# An antibody Fv against a Rhodobacterales cobalamin biosynthesis protein

An aspartate, the first of two in a short helix, marked the binding site on this cobalamin biosynthesis protein from Rhodobacterales. All structures, and all judgements of whether binding rose, fell or held steady, came from computation rather than measurement.

Target sequence: MSDQTVILGMGFKSDAPLFALENAARAACDTTGLVPDVIATLTSKVGHPPFIALAEKLNARIIALAPDDIRGVPTPTASQRIQALFGTGSVAEAVAIAAIPGATLQESRKVSTDNTTTATATAALALAPRKTDK

Starting Fv: VH: QVQLVESGGGLVKPGGSLRLSCAASGFTFSDYEMSWVRQAPGKGLEWVGRIRSKQFSYTTDYAAPVKGRFTFSRDDSKNTLYLQMSSLKTEDTALYYCTTIDKEIREIDGLREYWGQGTLVTVSS VL: DIQMTQSPSSLSASVGDRVTITCRASQSVLSDLNWYQQKPGKAPKFLIYAADNLAGGVPSRFRGSGSGTDFTLTISSLQPEDFATYYCQQSLSSPYTFGQGTKVEIK

This is the structural model for those sequences.
Amino acid sequence: MSDQTVILGMGFKSDAPLFALENAARAACDTTGLVPDVIATLTSKVGHPPFIALAEKLNARIIALAPDDIRGVPTPTASQRIQALFGTGSVAEAVAIAAIPGATLQESRKVSTDNTTTATATAALALAPRKTDK
Amino acid sequence: QVQLVESGGGLVKPGGSLRLSCAASGFTFSDYEMSWVRQAPGKGLEWVGRIRSKQFSYTTDYAAPVKGRFTFSRDDSKNTLYLQMSSLKTEDTALYYCTTIDKEIREIDGLREYWGQGTLVTVSS
Amino acid sequence: DIQMTQSPSSLSASVGDRVTITCRASQSVLSDLNWYQQKPGKAPKFLIYAADNLAGGVPSRFRGSGSGTDFTLTISSLQPEDFATYYCQQSLSSPYTFGQGTKVEIK
């Protein structure tokens, strides 16, 4: 739909390399073929150089979410650790949903796969209306 | 571009009531969380609370000293934030700011936050 | 509520000096720590967010660091326009409490 904004929501460790972010982003986007217009993450993570590099590669706008912006956002994923820290089941899903008014989850959380290290990045995909014609 | 203009401040006696307004322009007001911050004369900054956007059902959070006495509301059709104050105390004397953060990074140089210039509330006998 | 304590309360410095201000939280705020600059008669200016990210339009002589409970604002070479009061604020969970402020004055 040309009237929808595609939102890639991401969660990642502070040391996550670009290839982990790319792997998670690809996993979230490949099943639908959708291309992100917006990439979103926590305010504490938005300055991570690999994340900025991913946004540039995708030609996507960056939206930052505070912990209180995602607290209480219902998510299909139910991580107890994330629930304890942020009051939601998944950072990636919650930031995708909370980034733009009216966003609904399209792809649930995908986790980066890595042949040499443990997974360090997650991604989810949401769709939002661009504008309403009143 | 983005402007926030507070109004409605003035002199009021303890126990009185006052309503502050914050007129917003230059952004889609209905999409943004809005906050109130106050500063007593010669003192530091104090967070008063916030009201969320319609997407978050306009939920509110208040700092403990004002909870039960202050009520935030907003009218998205008028791009206006309101602070209703009641049971005012002398310790509520302060310059009251409205503020909002632009959560989209529009340029490579980081997030921006917008503040009004404040409206003064004086609570005195 | 999370209490934020700044040190020092005030300091005197000359143009060109390196200035360091600290902020301590009563419990961990992760990296959700902001810094503000305020000049007399002006609204506060958003300076640093999430401990170490410069807000839009802030010059690179400002640097934030720290995590958990201990945070630092550094001005690498103080300029005449940097004489102001600086506040930290935690933004992990409401209420988003401020520190008491640090006044930077000309020597």

Residues were numbered sequentially along each chain, not by an antibody scheme. The aspartate, target Asp68, was flanked by Pro67 and Asp69. Each step was compared with the baseline, the best design up to then, and replacements were carried forward only where stated.

## The heavy-chain loops and CDR-L3

The first step was heavy Q55V in CDR-H2, where the glutamine had rested against target Pro101. Binding under this replacement was predicted to be impaired, and no reliable pose emerged. A short, branched valine may have lacked the reach and polarity to suit this loop.

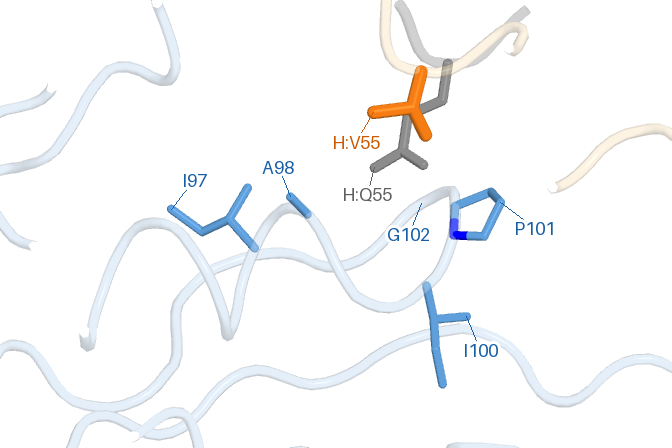
Heavy Q55V near target Ile97, Ala98 and Pro101, with the old side chain gray, the new one orange and target residues blue. These views use one predicted model apiece and draw its polar contacts as dashes; some don't hold up in repeat predictions, and the text doesn't count them.

The second step combined heavy E33V and R52Y with light A50K and S94T. Heavy Glu33 had sat near the like charge of target Asp69, and light Ala50 against target Ser44. Heavy Arg52 and light Ser94 had each hydrogen-bonded to target Asp68. The variant showed a large predicted affinity loss and could not be placed confidently. Removing an arginine beside two aspartates was one plausible cause.

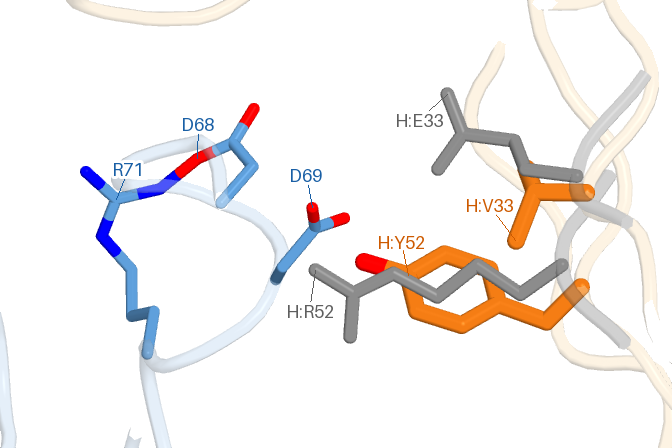
Heavy R52Y and E33V, overlaid on the baseline pose, near target Asp68, Asp69 and Arg71.

Heavy L111T altered a CDR-H3 leucine that only grazed target Thr43. Introducing it gave much looser predicted binding and an uncertain pose. So faint a contact did not explain the result, although the leucine may have supported its own loop.

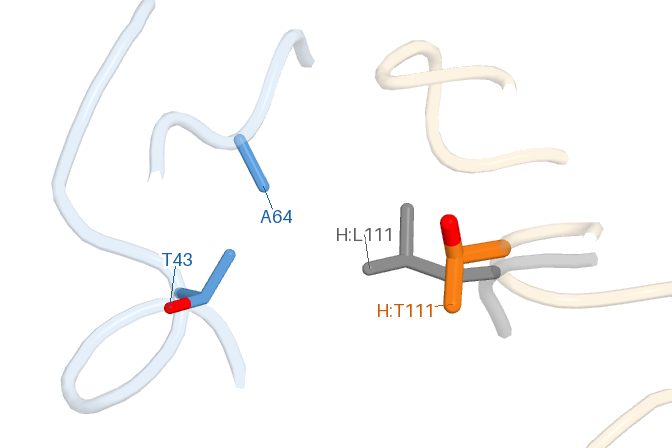
Heavy L111T near target Thr43 and Ala64.

Light S91P replaced a CDR-L3 serine in marginal contact with target Pro67. The computed binding call was a loss, without a dependable pose. Proline restricts the backbone and may have distorted a loop that also contacted target Asp68.

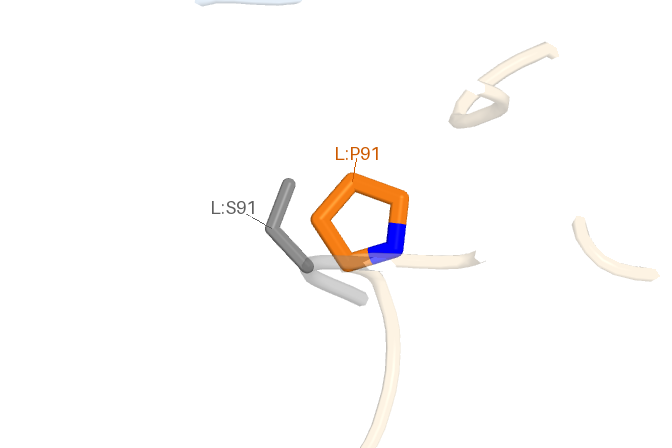
Light S91P, with no target residue close enough to be drawn.

Heavy R52N changed only the CDR-H2 arginine that hydrogen-bonded to the backbone of target Asp68. Predicted binding deteriorated sharply, and the model settled on no pose. Asparagine can also donate hydrogen bonds, so arginine's length and positive charge probably mattered.

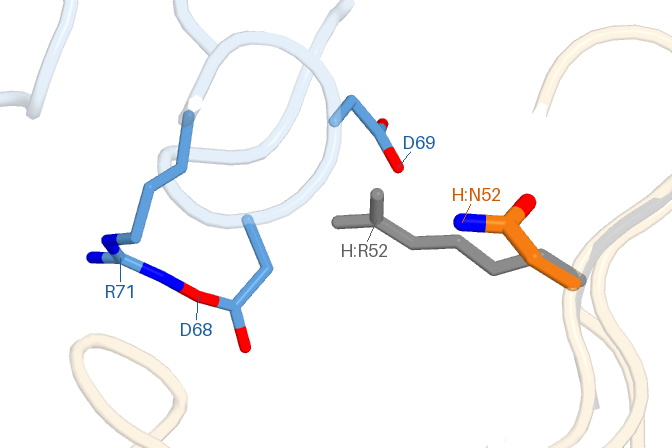
Heavy R52N, overlaid on the baseline pose, near target Asp68, Asp69 and Arg71.

The sixth step joined heavy D31S, F56M and L111A with light Y49P. Heavy Asp31 had made no steady contact, while heavy Phe56 lay against target Asp69. Heavy Leu111 had brushed target Thr43, and light Tyr49 both Thr43 and Val46. Following these replacements, the complex showed impaired predicted binding and no trustworthy geometry. A lost aromatic face or a proline in the framework could have contributed, but neither was isolated.

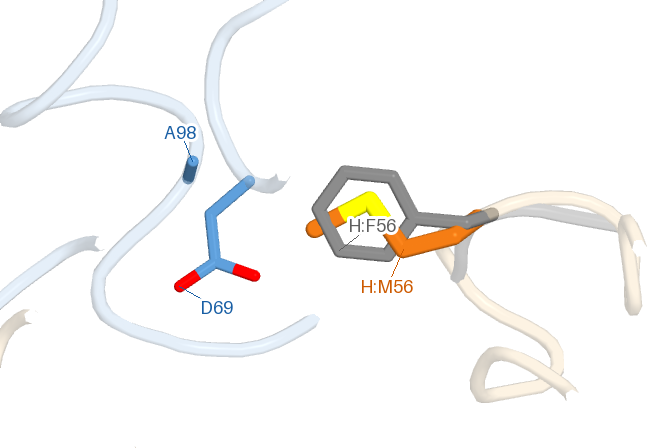
Heavy F56M, overlaid on the baseline pose, near target Asp69 and Ala98.

## The rim around target Asp69 and Pro101

Heavy F56Y added a hydroxyl to the ring lying against target Asp69. Binding was predicted to improve, and the variant became the baseline. The tyrosine kept the packing and gained a hydrogen bond to the Asp69 backbone. That bond probably accounted for the gain, even though light Ser94 lost its own to target Asp68.

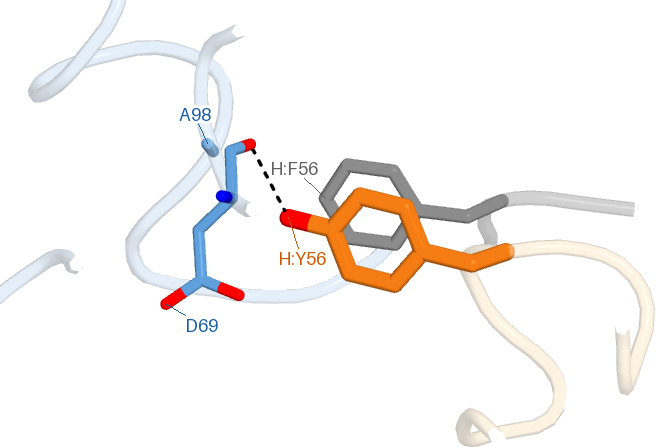
Heavy F56Y near target Asp69 and Ala98.

Heavy D31E lengthened a CDR-H1 aspartate that, in this baseline, formed a salt bridge with target Lys131. The variant showed approximate parity in predicted affinity and was not retained. Glutamate kept the bridge and reached target Pro101, while light Leu92 lost contact with target Pro67. Either acid appeared to serve.

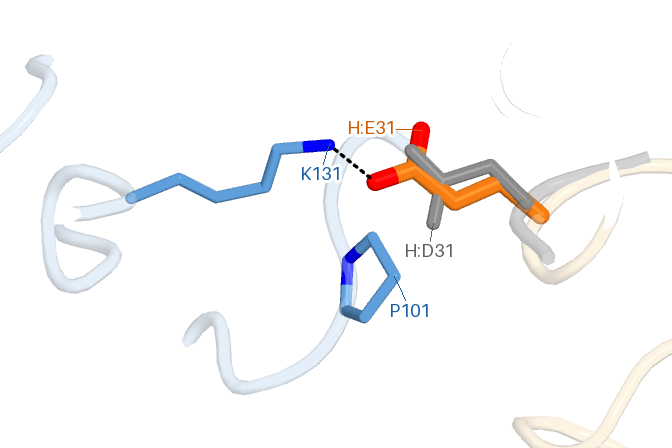
Heavy D31E near target Pro101 and Lys131.

## The strand edge and neighboring helices

The ninth step paired heavy I105L with light Y49L. Heavy Ile105, in CDR-H3, had packed against target Val46 and Ile62 and formed a backbone-to-backbone hydrogen bond with Ile62. Light Tyr49, in the framework, had rested on target Thr43 and Val46. Introducing both gave much tighter predicted binding, and the pair entered the baseline.

Heavy Leu105 kept the isoleucine's contacts, whereas light Leu49 only skimmed the tyrosine's partners. Light Ser94 regained its bond to target Asp68, and light Ala50 lost contact with target Thr43. A better steric fit was possible, but the contacts neither explained so large a gain nor separated the two replacements.

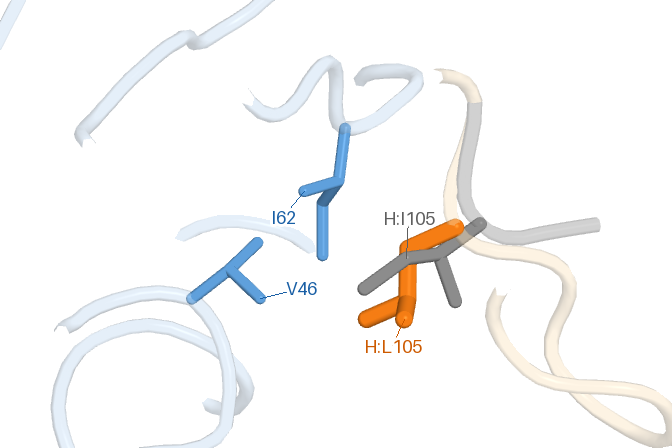
Heavy I105L near target Val46 and Ile62.

Heavy Q55L, Y56R and L105E were next combined with light S94Y. Heavy Gln55 had touched target Pro101 and bonded to the Ala98 backbone. Heavy Tyr56 had held target Asp69, heavy Leu105 target Val46 and Ile62, and light Ser94 target Asp68. The computed call was a large loss, with no credible pose. Placing glutamate against a hydrophobic patch was likely costly, although any of the four could have contributed.

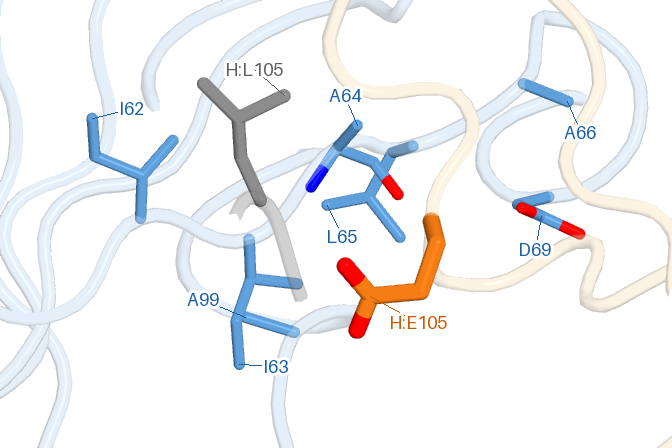
Heavy L105E, overlaid on the baseline pose, near target Ile62, Ile63, Ala64 and Leu65.

The eleventh step comprised heavy E33R, Q55R and K103R with light D32Y. Heavy Glu33 still faced the like-charged target Asp69, and heavy Gln55 contacted target Ala98 and Pro101. Heavy Lys103 had formed a salt bridge with target Asp69 and a backbone bond with Ala64. Light Asp32 had bonded to target Thr43 and touched Pro67. Predicted binding improved, and all four joined the baseline.

Heavy Arg33 formed salt bridges with both target aspartates, and heavy Arg52 shifted its bridge from Asp69 to Asp68. Heavy Arg55 lay against target Ile97 and bonded to its backbone. Heavy Arg103 kept the Ala64 bond and reached the backbone of target Ala98 and Ala99. Light Tyr32 bonded to target Ser44 and packed against Ser44, Pro67 and Phe86, while heavy Leu105 lost contact with target Val46. Turning repulsion into attraction and adding aromatic packing were both plausible benefits, but this step could not apportion credit.

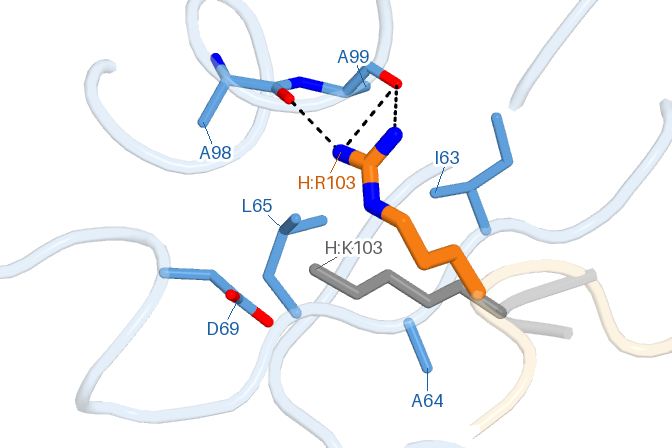
Heavy K103R near target Ala64, Asp69, Ala98 and Ala99.

## Contacts around target Pro67 and Asp68

Light Y96L replaced a CDR-L3 tyrosine that both lay against target Asp68 and hydrogen-bonded to it. Following the replacement, predicted binding was severely impaired and the pose was unresolved. Leucine offered neither ring nor hydroxyl, probably leaving the carboxylate poorly accommodated.

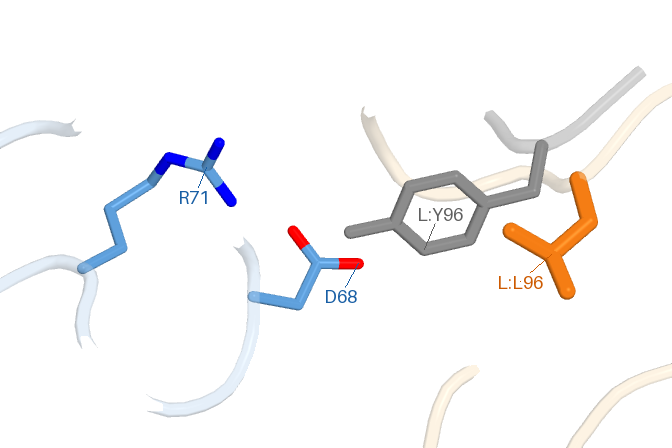
Light Y96L near target Asp68 and Arg71.

Heavy R103H changed the arginine bonded to the backbone of target Ala64, Ala98 and Ala99. Binding was predicted to be strongly impaired. Histidine kept the Ala64 bond and gained one to target Asp69, but lost the other two. Shorter and mostly neutral, it probably could not stand in for a long cation.

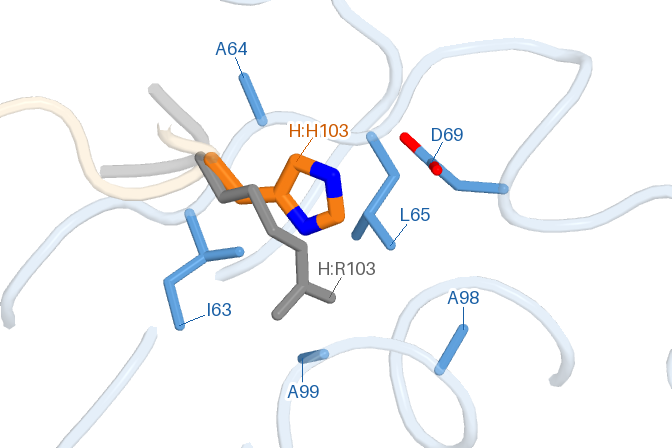
Heavy R103H near target Ala64, Asp69, Ala98 and Ala99.

The fourteenth step combined heavy R103K, L105N and L111M with light Y32F. Heavy Arg103 had made its three bonds, heavy Leu105 had held target Ile62, and heavy Leu111 had grazed target Val46 and Ala64. Light Tyr32 had contacted target Ser44, Pro67 and Phe86. The variant showed a predicted affinity loss.

Heavy Lys103 only brushed target Ala98, and heavy Asn105 made no steady contact, although heavy Met111 settled against target Ala64. Light Phe32 kept the packing and added target Leu42, but lacked the Ser44 hydrogen bond. Losing both backbone bonds to the target strand may have outweighed the added packing.

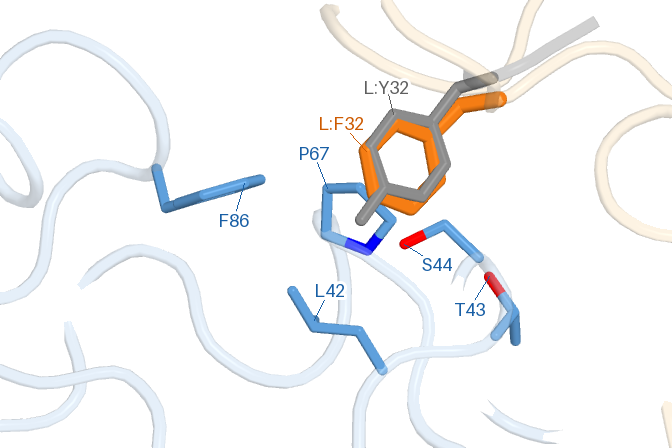
Light Y32F near target Leu42, Ser44, Pro67 and Phe86.

Light Y32I replaced the same CDR-L1 tyrosine, which spanned target Ser44, Pro67 and Phe86. Introducing it gave far looser predicted binding. Isoleucine touched only Pro67, and the salt bridge from heavy Arg52 to target Asp68 disappeared. A branched aliphatic side chain apparently could not cover this broad, partly polar surface.

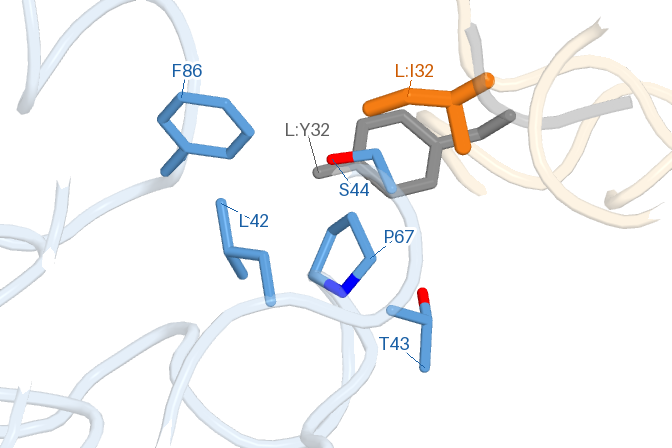
Light Y32I near target Ser44, Pro67 and Phe86.

## The interface as a whole

The best design came from the eleventh step and carried heavy E33R, Q55R, F56Y, K103R and I105L with light D32Y and Y49L. Its interface was modelled confidently, and its predicted binding far exceeded that of the starting Fv.

Final Fv: VH: QVQLVESGGGLVKPGGSLRLSCAASGFTFSDYRMSWVRQAPGKGLEWVGRIRSKRYSYTTDYAAPVKGRFTFSRDDSKNTLYLQMSSLKTEDTALYYCTTIDRELREIDGLREYWGQGTLVTVSS VL: DIQMTQSPSSLSASVGDRVTITCRASQSVLSYLNWYQQKPGKAPKFLILAADNLAGGVPSRFRGSGSGTDFTLTISSLQPEDFATYYCQQSLSSPYTFGQGTKVEIK

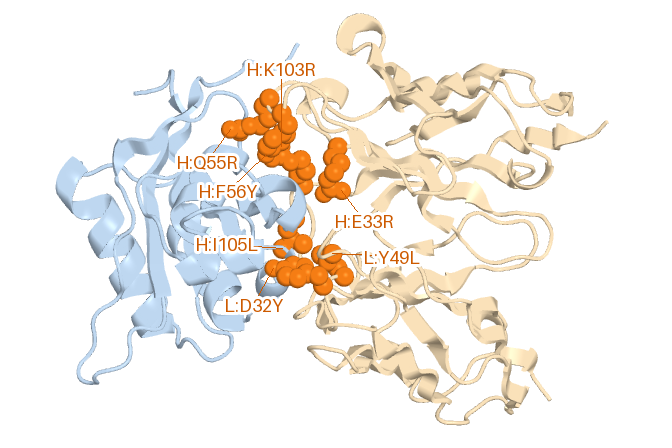
The final complex, with the target pale blue, the binder pale orange and side chains that differ from the start as orange spheres.

The predictions favored surrounding target Asp68 and Asp69 with positive charge and tyrosine hydroxyls, supplied by heavy Arg33, Arg50, Arg52 and Tyr56 and light Tyr96. Along the target strand, they favored leucine at heavy 105 against Ile62, backbone bonds to Ile62 and Ala64, and heavy Glu104 paired with Arg61. Long hydrogen-bond donors at heavy 55 and 103 suited the target backbone from Ile97 to Ala99. Tyrosine at light 32 suited target Ser44, Pro67 and Phe86, with leucine at light 49 beside target Thr43. Support for heavy 33, heavy 105 and light 49 came only from combined replacements.

The predictions disfavored shorter side chains at heavy 52, 55 and 103, aliphatic substitutes for light Tyr32 and Tyr96, proline at light 91 and, less certainly, polar residues at heavy 105. They also favored keeping heavy Leu111, despite its slight contact with the target.